Swaps in a minibinder against a DUF2787 domain-containing protein

The target is a DUF2787 domain-containing protein.

Target sequence: MKLVFDTERLLLPISTSLQDALNRVISESGKWTPMIQSAVFNFRDSSYSSENGGWHPVEIRLVRLYDQWIFDYITDFAYCGGPYPELIKEVDFNFSSGTASFSYVPELPITSSEVMEFYSMWESNFLSYVEMGVFDEIKVTVD

Starting binder sequence: SRKEKLKEFLRSVHRFFSPGPGKKEMEEFDKELDISEEELFEEAAKYFKEIFGLSEEDLEKWLEE

Predicted structure:
């Protein structure tokens, strides 16, 4: 059994490679059941810190709509500068609100061509990092 | 301030295009930001256009917020 995505609700050019990667992750986690209503994926480099740098954590939330799955958000985090380094949302593609945001840059409609081009670049990089094995902690939380 | 907003945007761009830099790397990068506001604006406008497809007018509006 696997996640079947609603391709008609895709607001961004989400690749089949990303969909396949998420299916592989949830399958290997053992968390998939026919009763789950949502899934949160956390990709982490355990050595990432404000002091040493490293690979940014990524969080992806999927929600079930009838018998199909849709994206709720895709978020990339980074440590901010300043006296109290804290992890903040640096890149956020929010499908439920229909907006994309980038650290300190104004919110843009997620359907704009500029956001679509930026997303394609972001996704390509992310998938490359997954293939390289940079995320040594991948966690799935289901409801 | 406008100058600080521009610097923070350029720091964010620096973090995006490489594995996230650590403290030492950011301190070295910060030395490159010790330039005029006009120079910071020109650099930020380049990335506003290249990454987000946003104009200099969009950058000005953002700085006024």
């Amino acid at each position: 059994m696997k996640l079947v995505f609603d391709t008609e609700r895709l607001l961004l050019p989400i690749s089949t490679s990303l969909q396949d990667a998420l299916n592989r992750v949830i399958s290997e986690s053992g968390k998939w059941t026919p009763m789950i209503q949502s899934a949160v994926f956390n990709f982490r480099d355990s050595s990432y810190s404000s002091e040493n740098g490293g690979w940014h954590p990524v969080e992806i939330r999927l929600v079930r709509l009838y018998d199909q799955w849709i994206f709720d958000y895709i978020t990339d985090f980074a440590y901010c500068g300043g006296p109290y380094p804290e992890l903040i949302k640096e890149v956020d593609f929010n499908f439920s609100s229909g907006t994309a945001s980038f650290s300190y840059v104004p919110e843009l409609p997620i359907t704009s061509s500029e956001v679509m081009e930026f997303y394609s670049m972001w996704e390509s990089n992310f998938l490359s990092y997954v293939e390289m094995g940079v995320f040594d902690e991948i966690k799935v939380t289901v409801d | 301030s406008r100058k600080e907003k521009l610097k923070e945007f350029l720091r964010s761009v620096h973090r995006f295009f490489s594995p996230g830099p650590g403290k030492k790397e950011m301190e070295e990068f910060d030395k490159e930001l010790d330039i005029s506001e006009e120079e910071l604006f020109e650099e930020a406008a380049k990335y506003f256009k290249e990454i987000f497809g946003l104009s200099e007018e969009d950058l000005e509006k953002w700085l006024e917020e």

Every structure and every change in binding described here is a computed prediction, not a measurement.

The first mutant, P19D with L54A, has lower predicted target affinity than the incumbent, the best design so far, which here is the starting sequence. Both swaps lie in binder loops, where Pro19 rests against target Trp55 and Leu54 against target Leu108. The mutant cannot be placed reliably on the target, so its contacts are unknown. Adding charge at one nonpolar contact and shortening the side chain at the other could each be costly.

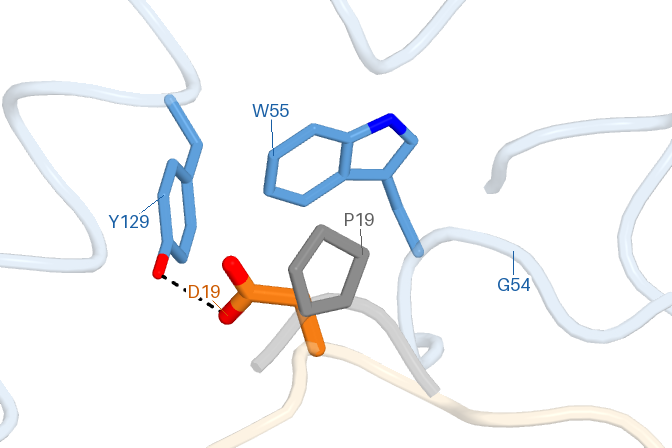
P19D beside target Gly54, Trp55 and Tyr129, with the old side chain gray, the new one orange and target residues blue. In every panel, a dashed line is a polar contact in that particular model; the description keeps to bonds found in a majority of the models.

As a variant of the incumbent, P19V with W62F is predicted to be a weaker binder. In the incumbent, Trp62 of helix 4 lies across target Tyr104, Val105 and Pro106 and hydrogen-bonds to the Tyr104 backbone. Phenylalanine lacks the ring NH for that bond, while valine gives up proline's rigidity beside target Trp55. With no dependable model of this complex, either could be responsible.

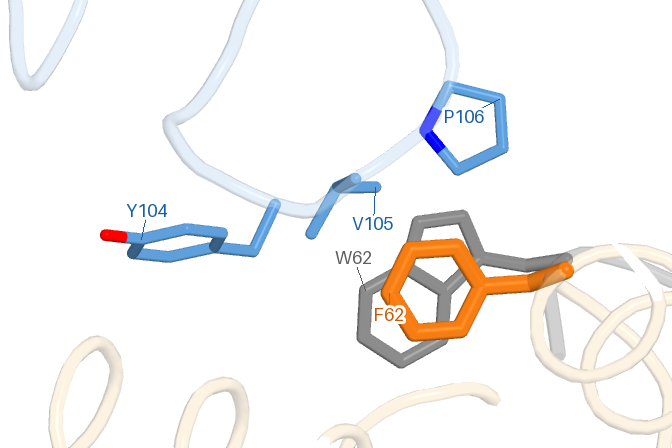
W62F beside target Tyr104, Val105 and Pro106.

Between the incumbent and the mutant carrying I51A and F52N, the better predicted binder is the incumbent, by far. Its Ile51 and Phe52, in helix 3, both meet target Phe118, and Phe52 also reaches target Phe102 and Val105. The mutant's placement is uncertain, but a short alanine and a polar asparagine would probably cover this greasy patch poorly.

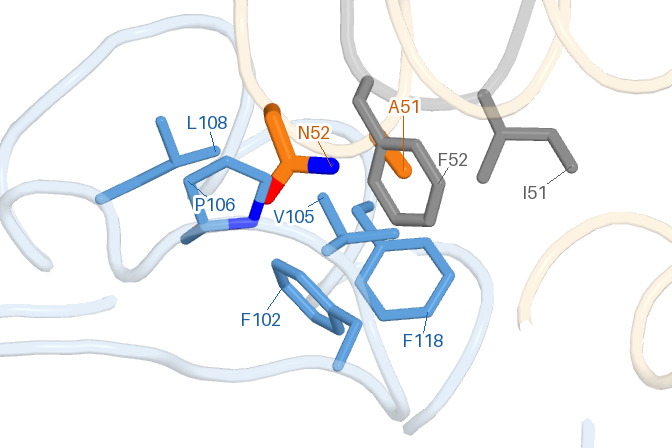
I51A and F52N laid onto the incumbent's pose, near target Phe102, Val105, Leu108 and Phe118.

For F16M with E32K, predicted target affinity is higher than the incumbent's. Binder Phe16, in helix 1, contacts target Phe118, Met121 and Trp122, whereas methionine keeps Phe118 and turns toward Glu90, Val91 and Phe102. A flexible, nonpolar chain may fit here more easily than a rigid ring. Nearby, binder Ser12 gains contact with target Tyr104 and binder Phe17 with target Phe118. Binder Arg15 loses its salt bridge to target Glu90, but its backbone now hydrogen-bonds to target His56. Position 32, in helix 2, has no lasting target contact before or after, so F16M is the likelier cause, though it is not tested alone. Both swaps carry forward.

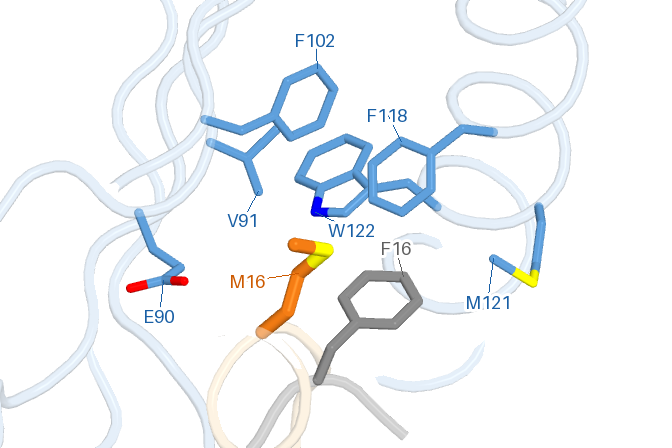
F16M among target Glu90, Val91, Phe102, Phe118, Met121 and Trp122.

Made from this new incumbent, E8K with P19V is expected to bind more weakly. In helix 1, Lys8 only grazes target Tyr104, against which Glu8 rests. Val19 keeps proline's contact with target Trp55 but loses Gly54. The hydrogen bonds from binder Arg15 and Ser18 to target His56 also disappear, although the Arg15 salt bridge returns. Proline may help hold the loop in a shape that suits His56.

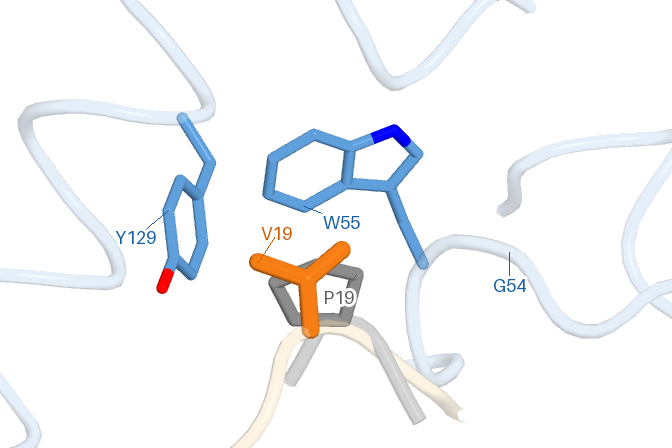
P19V beside target Gly54, Trp55 and Tyr129.

Of the incumbent and the mutant combining P19V with G20T, the incumbent is predicted to bind far better. Binder Gly20 makes a backbone-to-backbone hydrogen bond with target Gly54, but threonine merely brushes target Gly53 and Gly54. Val19 touches target Trp55 and Tyr129, and the bonds to target His56 are lost again. Adjacent side chains that both branch close to the backbone plausibly distort this loop.

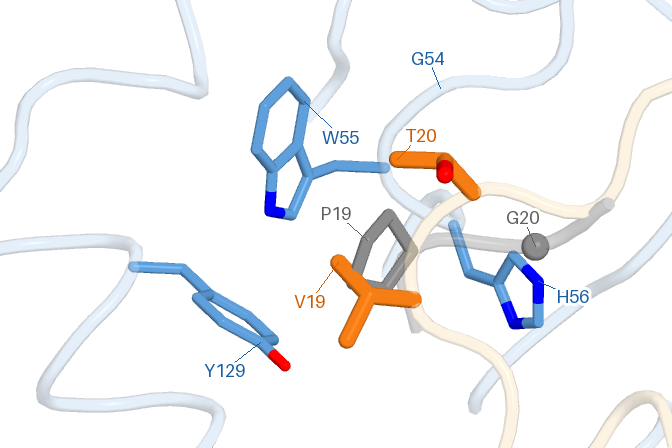
P19V and G20T near target Gly54, Trp55, His56 and Tyr129.

With E50Y and G53N, modelled target affinity is lower than the incumbent's. Binder Glu50 in helix 3 and Gly53 in the following loop both skim target Glu114. Tyr50 finds no steady partner, while Asn53 settles against Glu114 and hydrogen-bonds to it. These contacts do not explain the decline, and they show that an added hydrogen bond need not mean a better design.

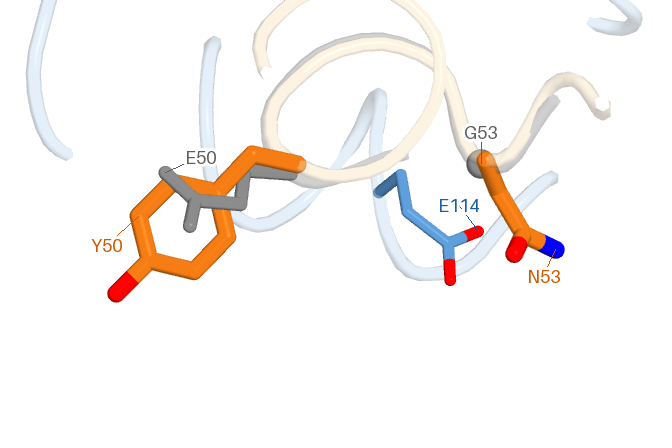
E50Y and G53N near target Glu114.

As a variant of the incumbent, M16I with P21L is a weaker binder in the prediction. Ile16 retains target Glu90, Val91 and Phe118 but misses Phe102, perhaps because it has less reach than methionine. Loop position 21 makes only glancing contact around target Gly53 as either proline or leucine. The hydrogen bonds to target His56 vanish, and either swap could have disturbed them.

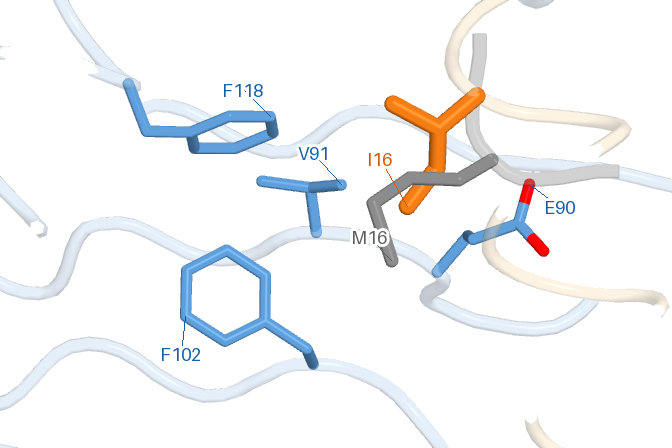
M16I among target Glu90, Val91, Phe102 and Phe118.

Between the incumbent and F9L with M16Q, the better predicted binder is the incumbent. In helix 1, Leu9 sits more closely against target Tyr104 than Phe9 does. Gln16, however, only skirts target Glu90, Val91 and Phe118 and leaves Phe102, while binder Phe17 loses its hold on target Phe118 and Met121. Glutamine is about as long as methionine, which suggests that its polar tip is what suits this surface poorly.

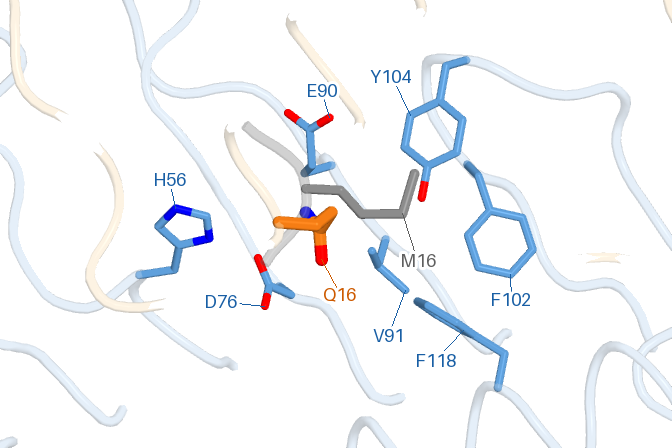
M16Q near target His56, Glu90, Val91, Phe102, Tyr104 and Phe118.

For M16R with G53K, computed target affinity is far lower than the incumbent's. No trustworthy binding arrangement emerges. Positive charges might look attractive near target Glu90 and Glu114, but binder Met16 also lies against target Val91, Phe102 and Phe118. Burying arginine among those residues is probably expensive, and replacing the binder's loop glycine may add to the cost.

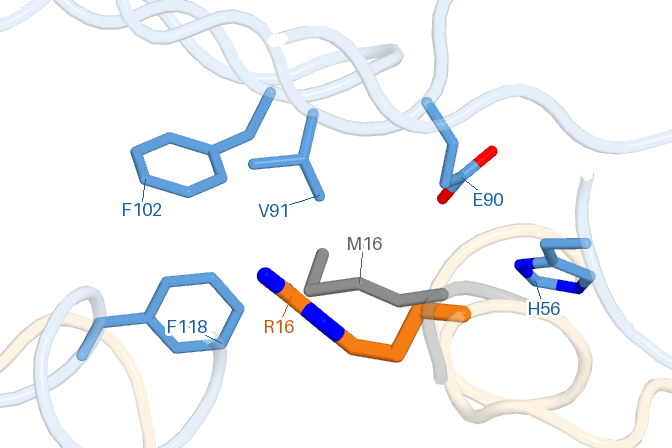
M16R near target His56, Glu90, Val91, Phe102 and Phe118.

Built on the incumbent, S12K with F52W is predicted to be a much weaker binder. Ser12, in helix 1, hydrogen-bonds to target Glu90 and nestles against Tyr104, while binder Phe52 covers target Phe102, Val105 and Leu108. Both replacements are larger and could crowd the interface, but the mutant's position is too uncertain to tell their effects apart.

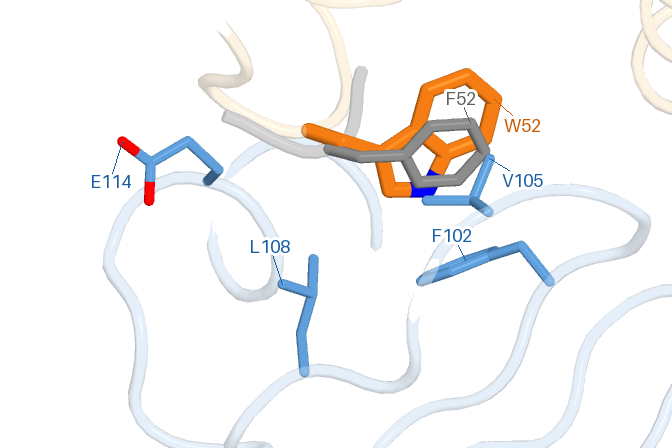
F52W near target Phe102, Val105, Leu108 and Glu114.

Of the incumbent and the mutant pairing E8L with G20Y, the better predicted binder is the incumbent. Binder Leu8 meets target Tyr104 as glutamate does. Binder Tyr20 keeps glycine's backbone bond to target Gly54 and adds contact with Trp55, His56 and Tyr129, yet binder Arg15 and Ser18 lose their hydrogen bonds to target His56. The ring may displace more useful interactions than it supplies.

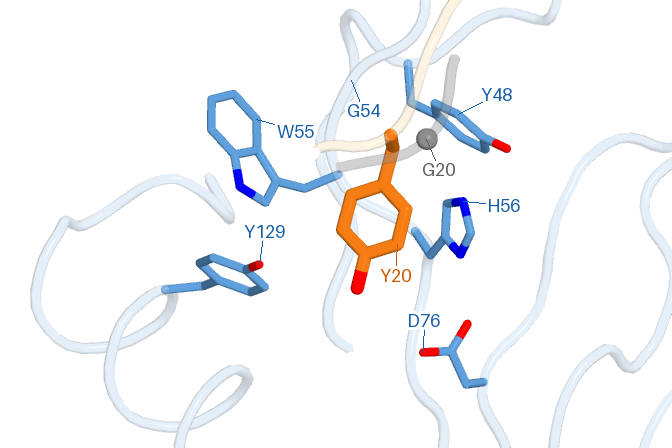
G20Y near target Gly54, Trp55, His56 and Tyr129.

With F48Y and F52W, predicted target affinity is far higher than the incumbent's. In the binder's helix 3, Tyr48 keeps phenylalanine's contact with target Val105, adds Pro106 and uses its hydroxyl to bond with the target Tyr104 backbone. Trp52 spreads a larger ring over the same target residues as Phe52, namely Phe102, Val105 and Leu108. Binder Phe9 closes in on target Tyr104, and binder Arg15 regains its salt bridge to target Glu90 without giving up His56. Tryptophan evidently can fit at 52, which casts suspicion on its earlier partner S12K, unless Trp52 depends on Tyr48. Neither swap is tested alone, and both join the incumbent.

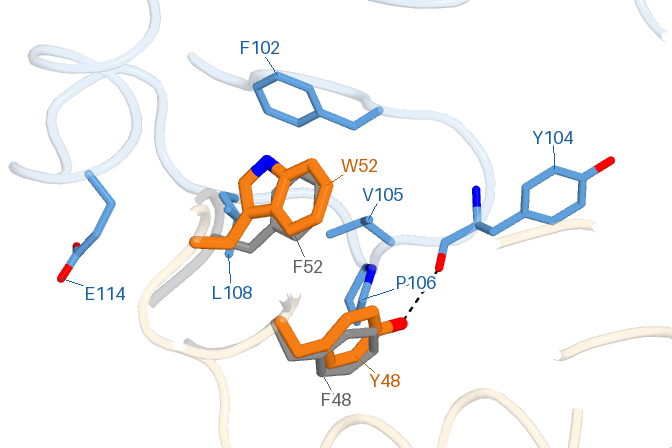
F48Y and F52W near target Phe102, Tyr104, Val105, Pro106 and Leu108.

As a variant of the updated incumbent, E8K with F17Y is predicted to be a stronger binder. Lys8 stays against target Tyr104, and the loop's Tyr17 lies on target Phe118 and Met121 just as phenylalanine does, so the contacts leave the gain unexplained. Both swaps are kept.

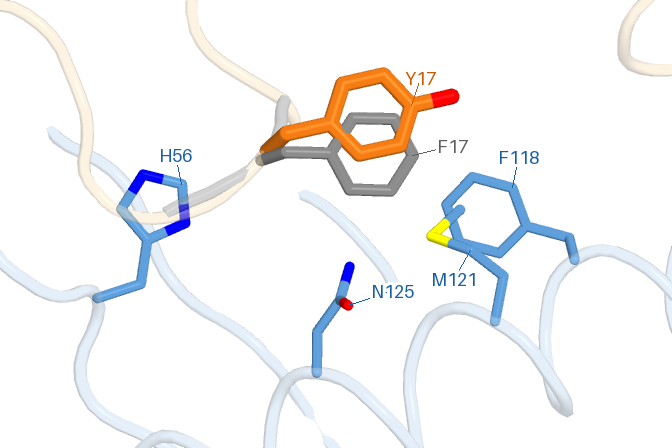
F17Y near target His56, Phe118, Met121 and Asn125.

Between the incumbent and M16L with Y17F, neither is clearly the better predicted binder. Binder Met16 by now rests only on target Phe118, as does leucine, and either ring at 17 meets target Phe118 and Met121. The incumbent stays.

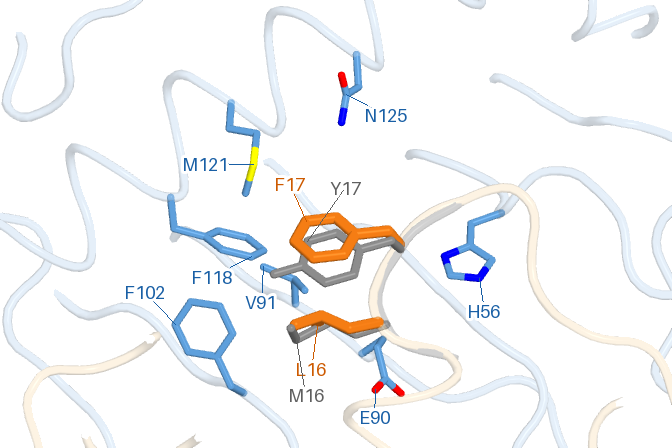
M16L and Y17F near target Val91, Phe102, Phe118 and Met121.

For G20Y with I51N, modelled target affinity is far lower than the incumbent's. Tyr20 again spreads over target Trp55, His56 and Tyr129 while the hydrogen bonds to His56 disappear. Asn51 also loses isoleucine's light touch on target Phe118, so a polar residue there may compound the damage.

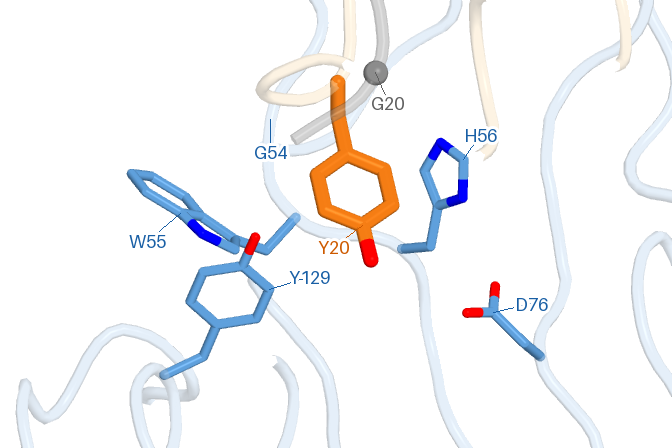
G20Y beside target Gly54, Trp55, His56, Asp76 and Tyr129.

The best design carries E8K, F16M, F17Y, E32K, F48Y and F52W, and is predicted to bind far better than the start, with a confidently modelled interface.

Final binder sequence: SRKEKLKKFLRSVHRMYSPGPGKKEMEEFDKKLDISEEELFEEAAKYYKEIWGLSEEDLEKWLEE

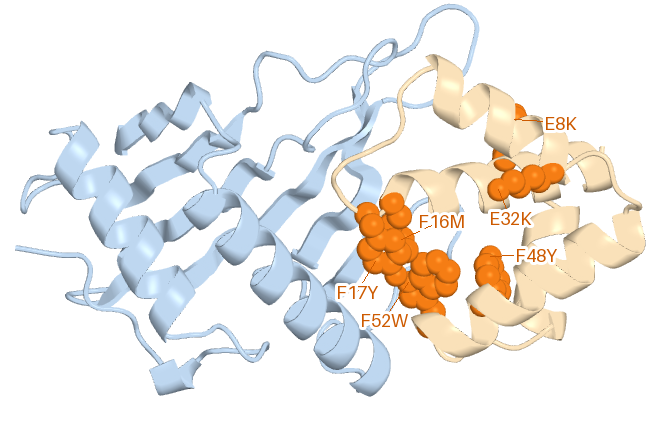
The final complex, with the target pale blue, the binder pale orange and the swapped side chains as orange spheres.

The predictions favor nonpolar cover for target Phe102, Val105, Leu108, Phe118 and Met121: methionine or perhaps leucine at binder position 16, an aromatic ring at 17, and Trp52 paired with Tyr48, whose hydroxyl reaches the target backbone. They also favor keeping binder Arg15, Ser18, Pro19 and Gly20, which fit along target Gly54 to His56. Binder Ser12, Ile51, Leu54 and Trp62 look worth preserving, though each is changed only alongside another swap. The predictions disfavor polar or charged residues at 16, asparagine at 51 or 52, and loop swaps that add contact while giving up the hydrogen bonds to target His56.